The surface that the binder covers is mostly β-strand, with adjoining loops and a small part of a helix. It mixes tyrosines and other hydrophobic side chains with charged ones, several of them lysines. It belongs to a DUF3986 family protein from Bacillales, and the binder is a nanobody, a single antibody domain whose framework carries the loops CDR1, CDR2 and CDR3.

Target sequence: MSDYIVYSTHMKPSKIKGEFPDIFYEYIAVDSAIGFFYTLTNDRENAYIFDESQLEDARFIADCWRMKIKEV

Starting nanobody: QVQLQESGGGLVQPGGSLRLSCAASGFTLSDYIMSWVRQAPGEGREWVSDIDDDGSTIYYADSVKGRFTIARDNVKNTLYLLMDSLKSDDTAVYYCARIRDPLSPSRDLEYWGQGTQVTVSS

Computed backbone of the complex, before any changes:
């Protein structure tokens, strides 16, 4: 039984030529205060965990937002 | 233990091609962002290219874009740098590096190999 996150990788070039870029992630999260809404977070611990029954939803969201899926 | 072993460097004429290899052991290569970095004599390190954990996001430094290709073989747990149209400015020791993964992005487990020398001269 697998769980998944939906995320994207971002690179911000260093201000100093030749230095490693600043690499960070965005993750799909859920805000359910009023209703089920997808949102973005940079915090891994706030990433929504899609279970295997939700994999098709995860794929749809990933495709719509040009993000990718990783098994946890 | 985590180890990275670069190979495939050598002496080549300008305009030539080389394929560098980086054999990874002690971890699964495709779980991490991997990089190629180079250092010319008397110079600081220069970032060359990155490949994302699943290979979908790839970055190249402007100095090598269009000439170099980063690739991986997950079966062999090996990272590659395919270098075409080599110039004298590409002369350096080339290192592969393990940077981080999306599941534990705050954990900095940066590791470097021993490097492989690439020399471009006539």

Each effect described here rests on how a predicted interface is rated, so structures and outcomes alike are computed rather than measured. Residues are numbered sequentially along each chain, without an antibody numbering scheme. Each round makes one swap in the nanobody and compares the result with the parent, the best design up to that point.

## Round 1: Tyr59 to phenylalanine

The first swap puts phenylalanine in place of Tyr59 in CDR2, removing a hydroxyl and keeping the ring. The starting design cannot be placed reliably on the target, so the tyrosine has no contacts that can be assigned.

Predicted affinity is about the same, and the starting design remains the parent. In the variant, Phe59 rests against the target's Met11. Rings and methionines generally pack well together, but dropping the hydroxyl brings no evident advantage.

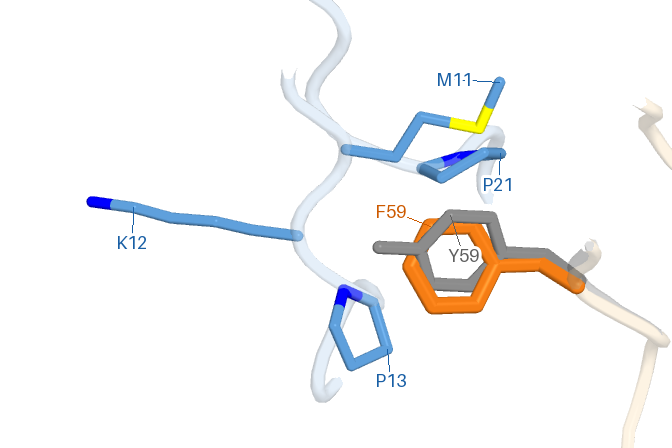
Phenylalanine (orange) in place of Tyr59 (gray), with target residues Met11, Lys12, Pro13 and Pro21 (blue) and the old binder laid onto the new pose. These views use one predicted model apiece and draw its polar contacts as dashes; the discussion ignores those that don't recur across predictions.

## Round 2: Leu103 to histidine

In CDR3, histidine goes in place of Leu103, exchanging a branched hydrocarbon for a polar ring. With the parent's pose uncertain, the leucine's partners are unknown.

The swap is predicted to be tolerated, with no real gain, and is not kept. His103 lies against the target's Tyr25 and Arg44 and forms a hydrogen bond to its Tyr27. Plausible contacts in a model do not by themselves make a better design.

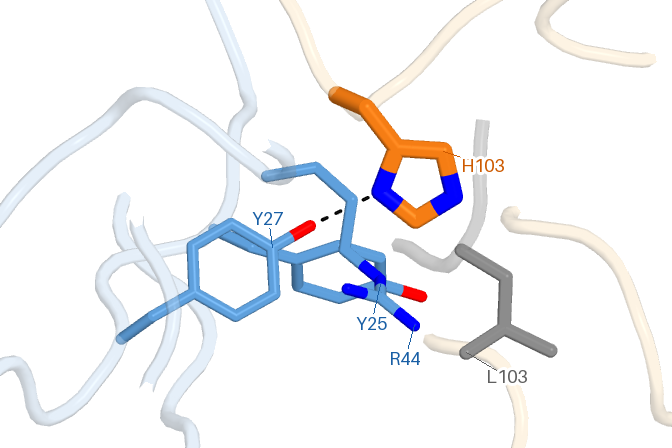
Histidine in place of Leu103 beside target residues Tyr25, Tyr27 and Arg44, with the old binder laid onto the new pose.

## Round 3: Asp50 to phenylalanine

Phenylalanine in place of Asp50 replaces a small, charged CDR2 side chain with a large, nonpolar one. The aspartate, too, has no dependable contacts to describe.

Predicted affinity is higher, and this variant becomes the parent. Phe50 packs against the target's Met11 and Ile23. The likely reason is a better chemical match: a carboxylate pays to shed its water beside such hydrophobic side chains, whereas a phenyl ring benefits from being buried with them.

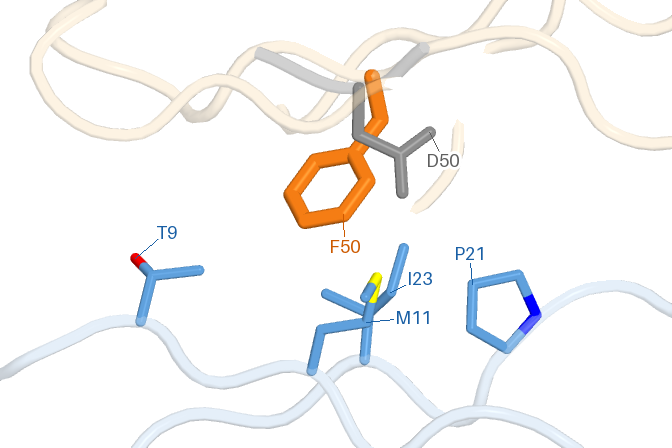
Phenylalanine in place of Asp50, with target residues Thr9, Met11, Pro21 and Ile23.

## Round 4: Asp52 to leucine

Further along CDR2, leucine goes in place of Asp52. The aspartate sits against the target's Thr9, hydrogen-bonds to it, and forms a salt bridge with the target's Lys68.

This swap is predicted to be damaging, so Asp52 stays. The variant has no reliable pose from which to read new contacts. Leucine is branched like aspartate but cannot hydrogen-bond through its side chain, which suggests that shape alone is not enough here.

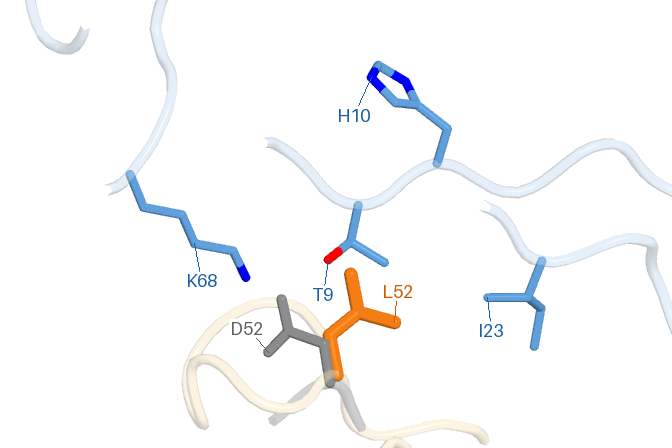
Leucine in place of Asp52 near target residues Thr9, His10, Ile23 and Lys68, with the variant laid onto the parent's pose.

## Round 5: Asp52 to glutamine

Glutamine in place of Asp52 puts a longer, neutral amide where the carboxylate meets the target's Thr9 and Lys68.

Predicted affinity is essentially unchanged, and the parent is retained. The pose shifts, and Gln52 hydrogen-bonds to the backbone of target Thr9. The backbone of the binder's Asp31 gains a hydrogen bond to target Lys68, and the binder's Ile33 moves from target Tyr25 to Thr9 and Met11. Framework residues Val37 and Trp47 lose their contacts with target Phe20 and Met11, respectively. The salt bridge at position 52 thus seems dispensable in this parent, perhaps because a modestly sized polar group and a rearranged interface make up for it.

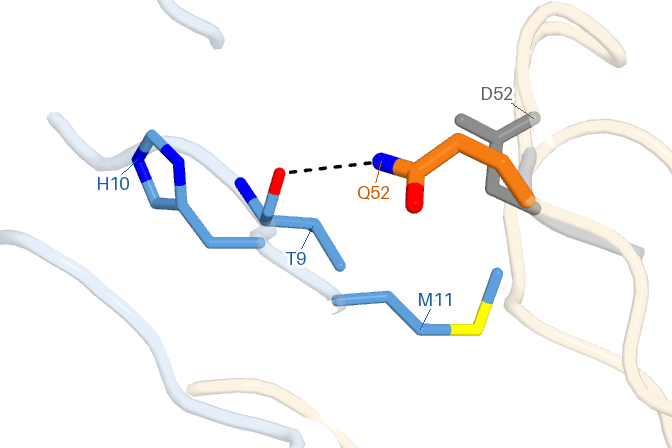
Glutamine in place of Asp52 beside target residues Thr9, His10 and Met11, with the old binder laid onto the new pose.

## Round 6: Pro105 to tyrosine

This round tries tyrosine in place of Pro105, a CDR3 residue with no consistent target contact in the parent.

The change is predicted to be tolerated but no better, and proline stays. Tyr105 reaches the target's Arg44 and Glu45, making a hydrogen bond to the arginine. These added contacts may be too exposed to count for much, or may be offset by the loss of proline's rigidity.

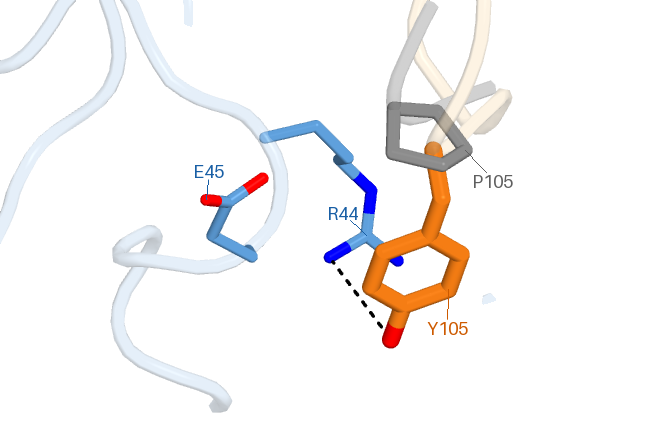
Tyrosine in place of Pro105, with target residues Arg44 and Glu45.

## Round 7: Arg100 to tyrosine

Also in CDR3, tyrosine goes in place of Arg100, whose side chain lies against the target's Tyr25.

Predicted affinity stays level, and the swap is not carried forward. Tyr100 touches both Ile23 and Tyr25 of the target. Elsewhere, the binder's Trp47 gains a hydrogen bond to the backbone of target Glu19, and its Phe50 adds contacts with target Phe20 and Pro21. The contacts do not explain why these additions yield no benefit.

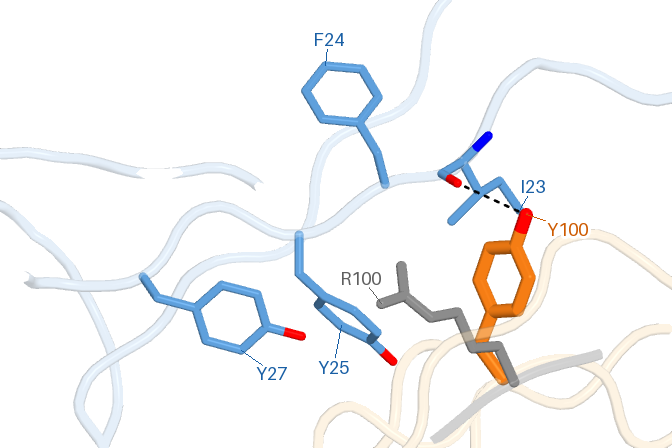
Tyrosine in place of Arg100, with target residues Ile23, Phe24, Tyr25 and Tyr27.

## Round 8: Asp53 to alanine

Alanine in place of Asp53 cuts this CDR2 side chain back to a methyl group. The aspartate leans on the target's Tyr7, hydrogen-bonds to it, and forms salt bridges with the target's Lys68 and Lys70.

Predicted affinity is lower, and the parent stands. The variant no longer settles convincingly on the target. A carboxylate is well suited to a site lined by two lysines and a tyrosine hydroxyl, so its removal probably takes away an anchor.

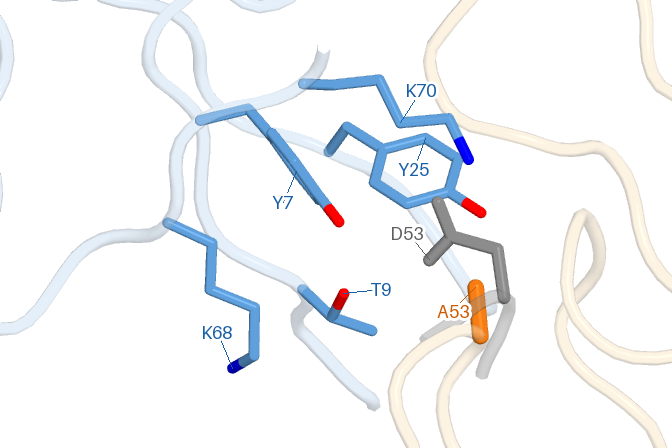
Alanine in place of Asp53, with target residues Tyr7, Thr9, Tyr25, Lys68 and Lys70.

## Round 9: Asp53 to phenylalanine

Phenylalanine in place of Asp53 offers an aromatic ring to the aspartate's partners, the target's Tyr7, Lys68 and Lys70.

The swap is predicted to be severely damaging and is discarded. Again the pose is uncertain. Like alanine, phenylalanine supplies neither the charge nor the hydrogen bond, and the larger penalty may come from forcing a bulky nonpolar group into a polar site.

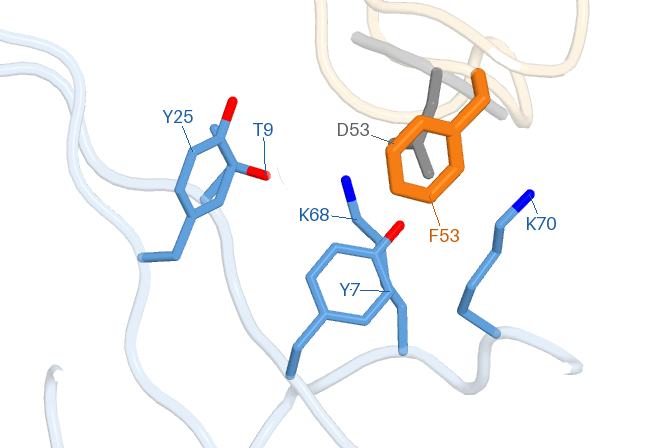
Phenylalanine in place of Asp53, with target residues Tyr7, Thr9, Tyr25, Lys68 and Lys70.

## Round 10: Arg100 to methionine

Methionine goes in place of Arg100, putting a flexible, uncharged chain where the arginine contacts the target's Tyr25.

Predicted affinity is much higher, and the new parent carries both Phe50 and Met100. The methionine packs against target Ile23 and Tyr25. In the same loop, Pro105 now meets target Tyr25 and Arg107 meets target Phe20, while the binder's Ile33 loses its contact with target Ile23.

Tyrosine at position 100 also removes the charge and reaches the same two residues, so neither feature explains the gain alone. One inference is that the slimmer, more adaptable methionine fits this hydrophobic patch in a way that lets the rest of CDR3 settle onto the target.

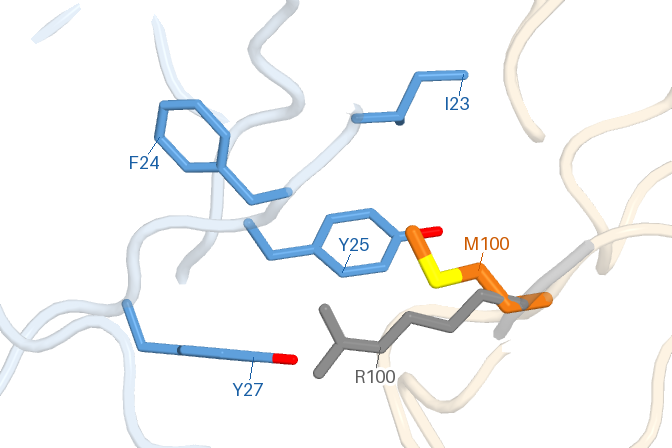
Methionine in place of Arg100, with target residues Ile23, Phe24, Tyr25 and Tyr27.

## Round 11: Asp52 to arginine

Arginine in place of Asp52 lengthens the side chain and reverses its charge. In this parent the aspartate still hydrogen-bonds to the target's Thr9 and pairs with its Lys68.

The result is a far lower predicted affinity, so the swap is dropped. Arg52 contacts target Thr9 and hydrogen-bonds to its backbone. The binder's Asp53 trades its hydrogen bond to target Tyr7 for one to Thr9, its Ile33 moves from target Tyr25 to Ile23, and its Asp31 loses a salt bridge with target Lys70. A long, positive side chain probably suits the nearby lysines poorly and disturbs the surrounding polar network.

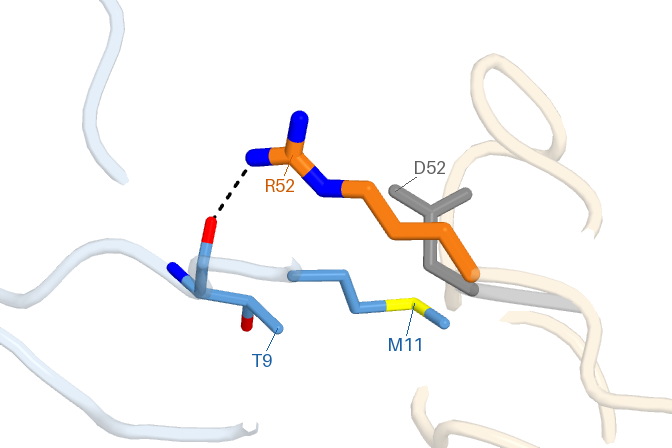
Arginine in place of Asp52 beside target residues Thr9 and Met11, with the old binder laid onto the new pose.

## Round 12: Pro102 to phenylalanine

Here phenylalanine goes in place of Pro102 in CDR3. The proline sits against the target's Tyr7, Tyr25 and Lys70, and its backbone hydrogen-bonds to target Tyr27.

This is predicted to be highly damaging, and proline is kept. Phe102 touches all of those residues and target Ile5 too, but the backbone hydrogen bond is gone. The binder's Leu103 loses its contact with target Ile5 and its backbone hydrogen bond to target Arg44, and the salt bridge from binder Asp31 to target Lys70 breaks. New contacts from the binder's Ile33 and Thr57, to target Ile23 and Thr9 respectively, do not compensate. Proline's compact ring probably holds the loop in a shape that serves its neighbours as well.

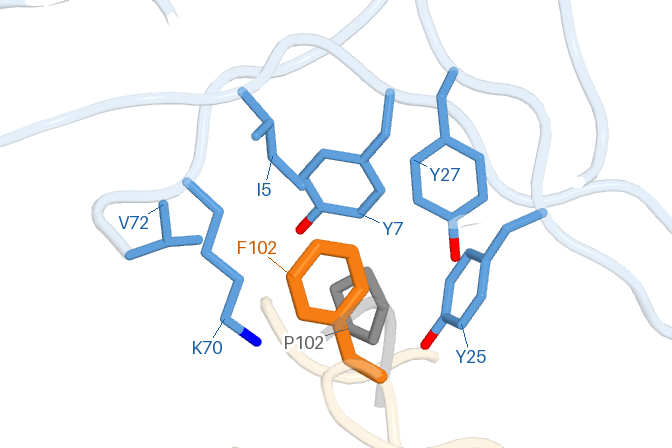
Phenylalanine in place of Pro102, with target residues Ile5, Tyr7, Tyr25, Tyr27, Lys70 and Val72.

## Round 13: Asp52 to tyrosine

Tyrosine in place of Asp52 brings a large, neutral ring with a hydroxyl to the position that engages the target's Thr9 and Lys68.

Predicted affinity is much lower, and the parent is unchanged. Tyr52 rests on target Thr9 and hydrogen-bonds to the backbone of target His10, but has no salt bridge. The binder's Asp53 no longer packs against target Tyr7, nor its Arg107 against target Phe20. Since neutral glutamine is tolerated, albeit in an earlier parent, bulk is a likelier cause than lost charge alone.

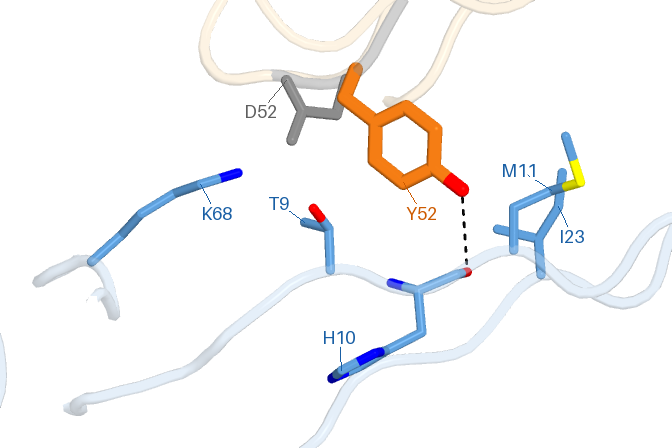
Tyrosine in place of Asp52, with target residues Thr9, His10, Met11, Ile23 and Lys68.

## Round 14: Asp53 to phenylalanine, with Met100

Phenylalanine in place of Asp53 is now tried in the parent that carries Met100. The aspartate has the same target partners as before: Tyr7, Lys68 and Lys70.

Once more the swap is predicted to be severely damaging, and it is rejected. No trustworthy pose emerges. The altered CDR3 apparently cannot make up for putting a nonpolar ring at this charged site.

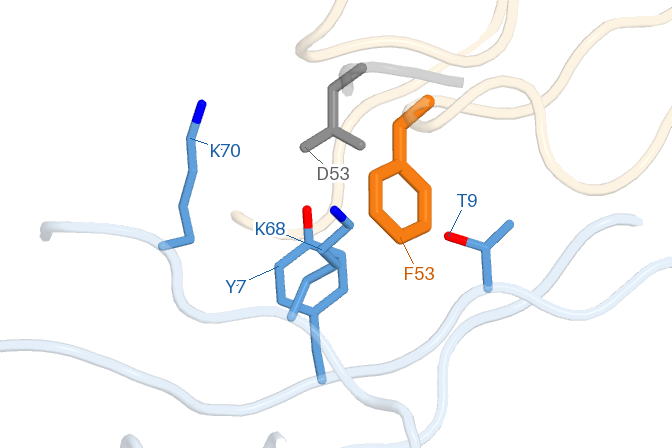
Phenylalanine in place of Asp53, with target residues Tyr7, Thr9, Lys68 and Lys70.

## Round 15: Glu110 to isoleucine

Near the end of CDR3, isoleucine goes in place of Glu110, which makes no persistent contact with the target.

The swap is predicted to be advantageous and joins Phe50 and Met100 in the parent. Ile110 only grazes the target's Phe20. The other gains lie elsewhere: the binder's Ile33 and Thr57 now meet target Met11, and its Tyr59 meets target Pro13. So light a direct contact hardly explains the result, and the effect may be indirect, through the shape of CDR3 or the seating of the nanobody.

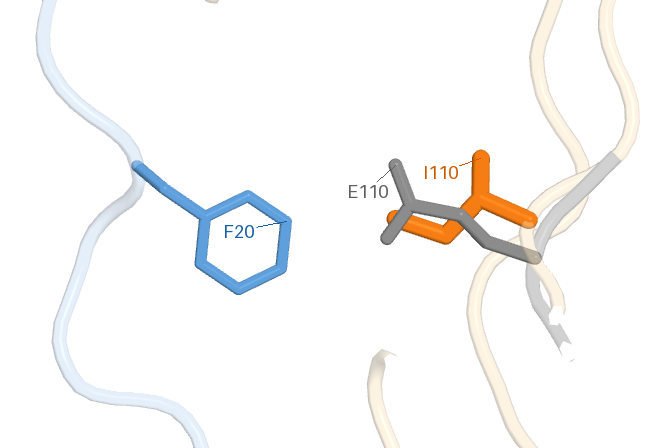
Isoleucine in place of Glu110, with target residue Phe20.

## Round 16: Ser30 to glutamate

In CDR1, glutamate goes in place of Ser30, which just brushes the target's Lys70.

Predicted affinity is about the same, and serine stays. Glu30 makes equally marginal contact with that lysine and forms no salt bridge. An opposite charge at the rim of an interface probably adds little when it remains mostly in water.

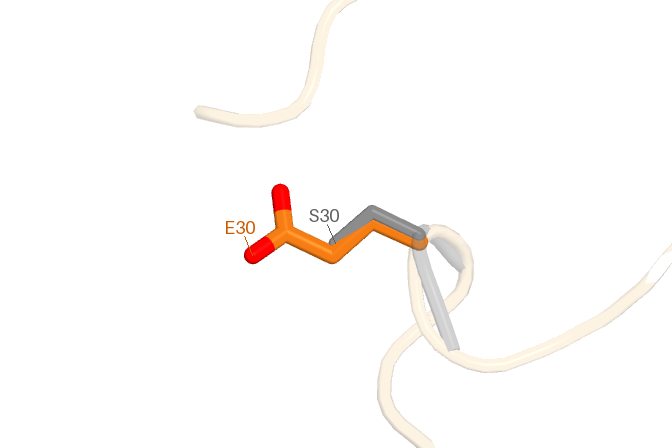
Glutamate in place of Ser30, with no target residue close enough to be drawn.

## The resulting design and the target's preferences

The best design overall is the variant from round 15, with phenylalanine in place of Asp50, methionine in place of Arg100 and isoleucine in place of Glu110. Its predicted affinity is far higher than that of the start, and its interface is modelled with confidence.

Final nanobody: QVQLQESGGGLVQPGGSLRLSCAASGFTLSDYIMSWVRQAPGEGREWVSFIDDDGSTIYYADSVKGRFTIARDNVKNTLYLLMDSLKSDDTAVYYCARIMDPLSPSRDLIYWGQGTQVTVSS

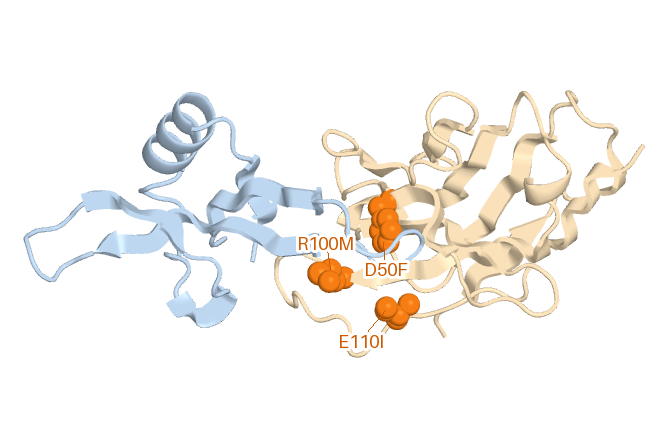
The whole final complex, with the target in pale blue, the binder in pale orange and the side chains that differ from the start as orange spheres.

The predictions favor nonpolar side chains over the target's hydrophobic patch of Met11, Phe20, Pro21, Ile23 and Tyr25. In the final model the binder's Phe50 covers the first four and its Met100 lies on Tyr25, supported by binder residues Ile33, Trp47, Tyr59 and Ile99. A ring suits position 50, while flexible methionine does better than tyrosine or arginine at 100. At 110, on the edge of this patch, isoleucine is preferred to glutamate.

Facing the target's Lys68 and Lys70, the predictions favor small acidic residues, supplied by the binder's Asp31, Asp52, Asp53 and Asp54. Position 53 does best as aspartate among the residues tried, and position 52 calls for a modestly sized polar group, with glutamine tolerated in the one parent tested. In CDR3 they favor keeping Pro102 against the target's tyrosines, along with the backbone hydrogen bonds from binder positions 102 and 103 to target Tyr27 and Arg44.

The choices to avoid, by these predictions, are nonpolar residues at binder positions 52 and 53, a large or positive side chain at 52, and a bulky ring at 102. The swaps tried at 30, 59, 103 and 105 make little difference, even where they add contacts. Predicted affinity is highest when the binder covers the hydrophobic patch and leaves the neighbouring polar network intact.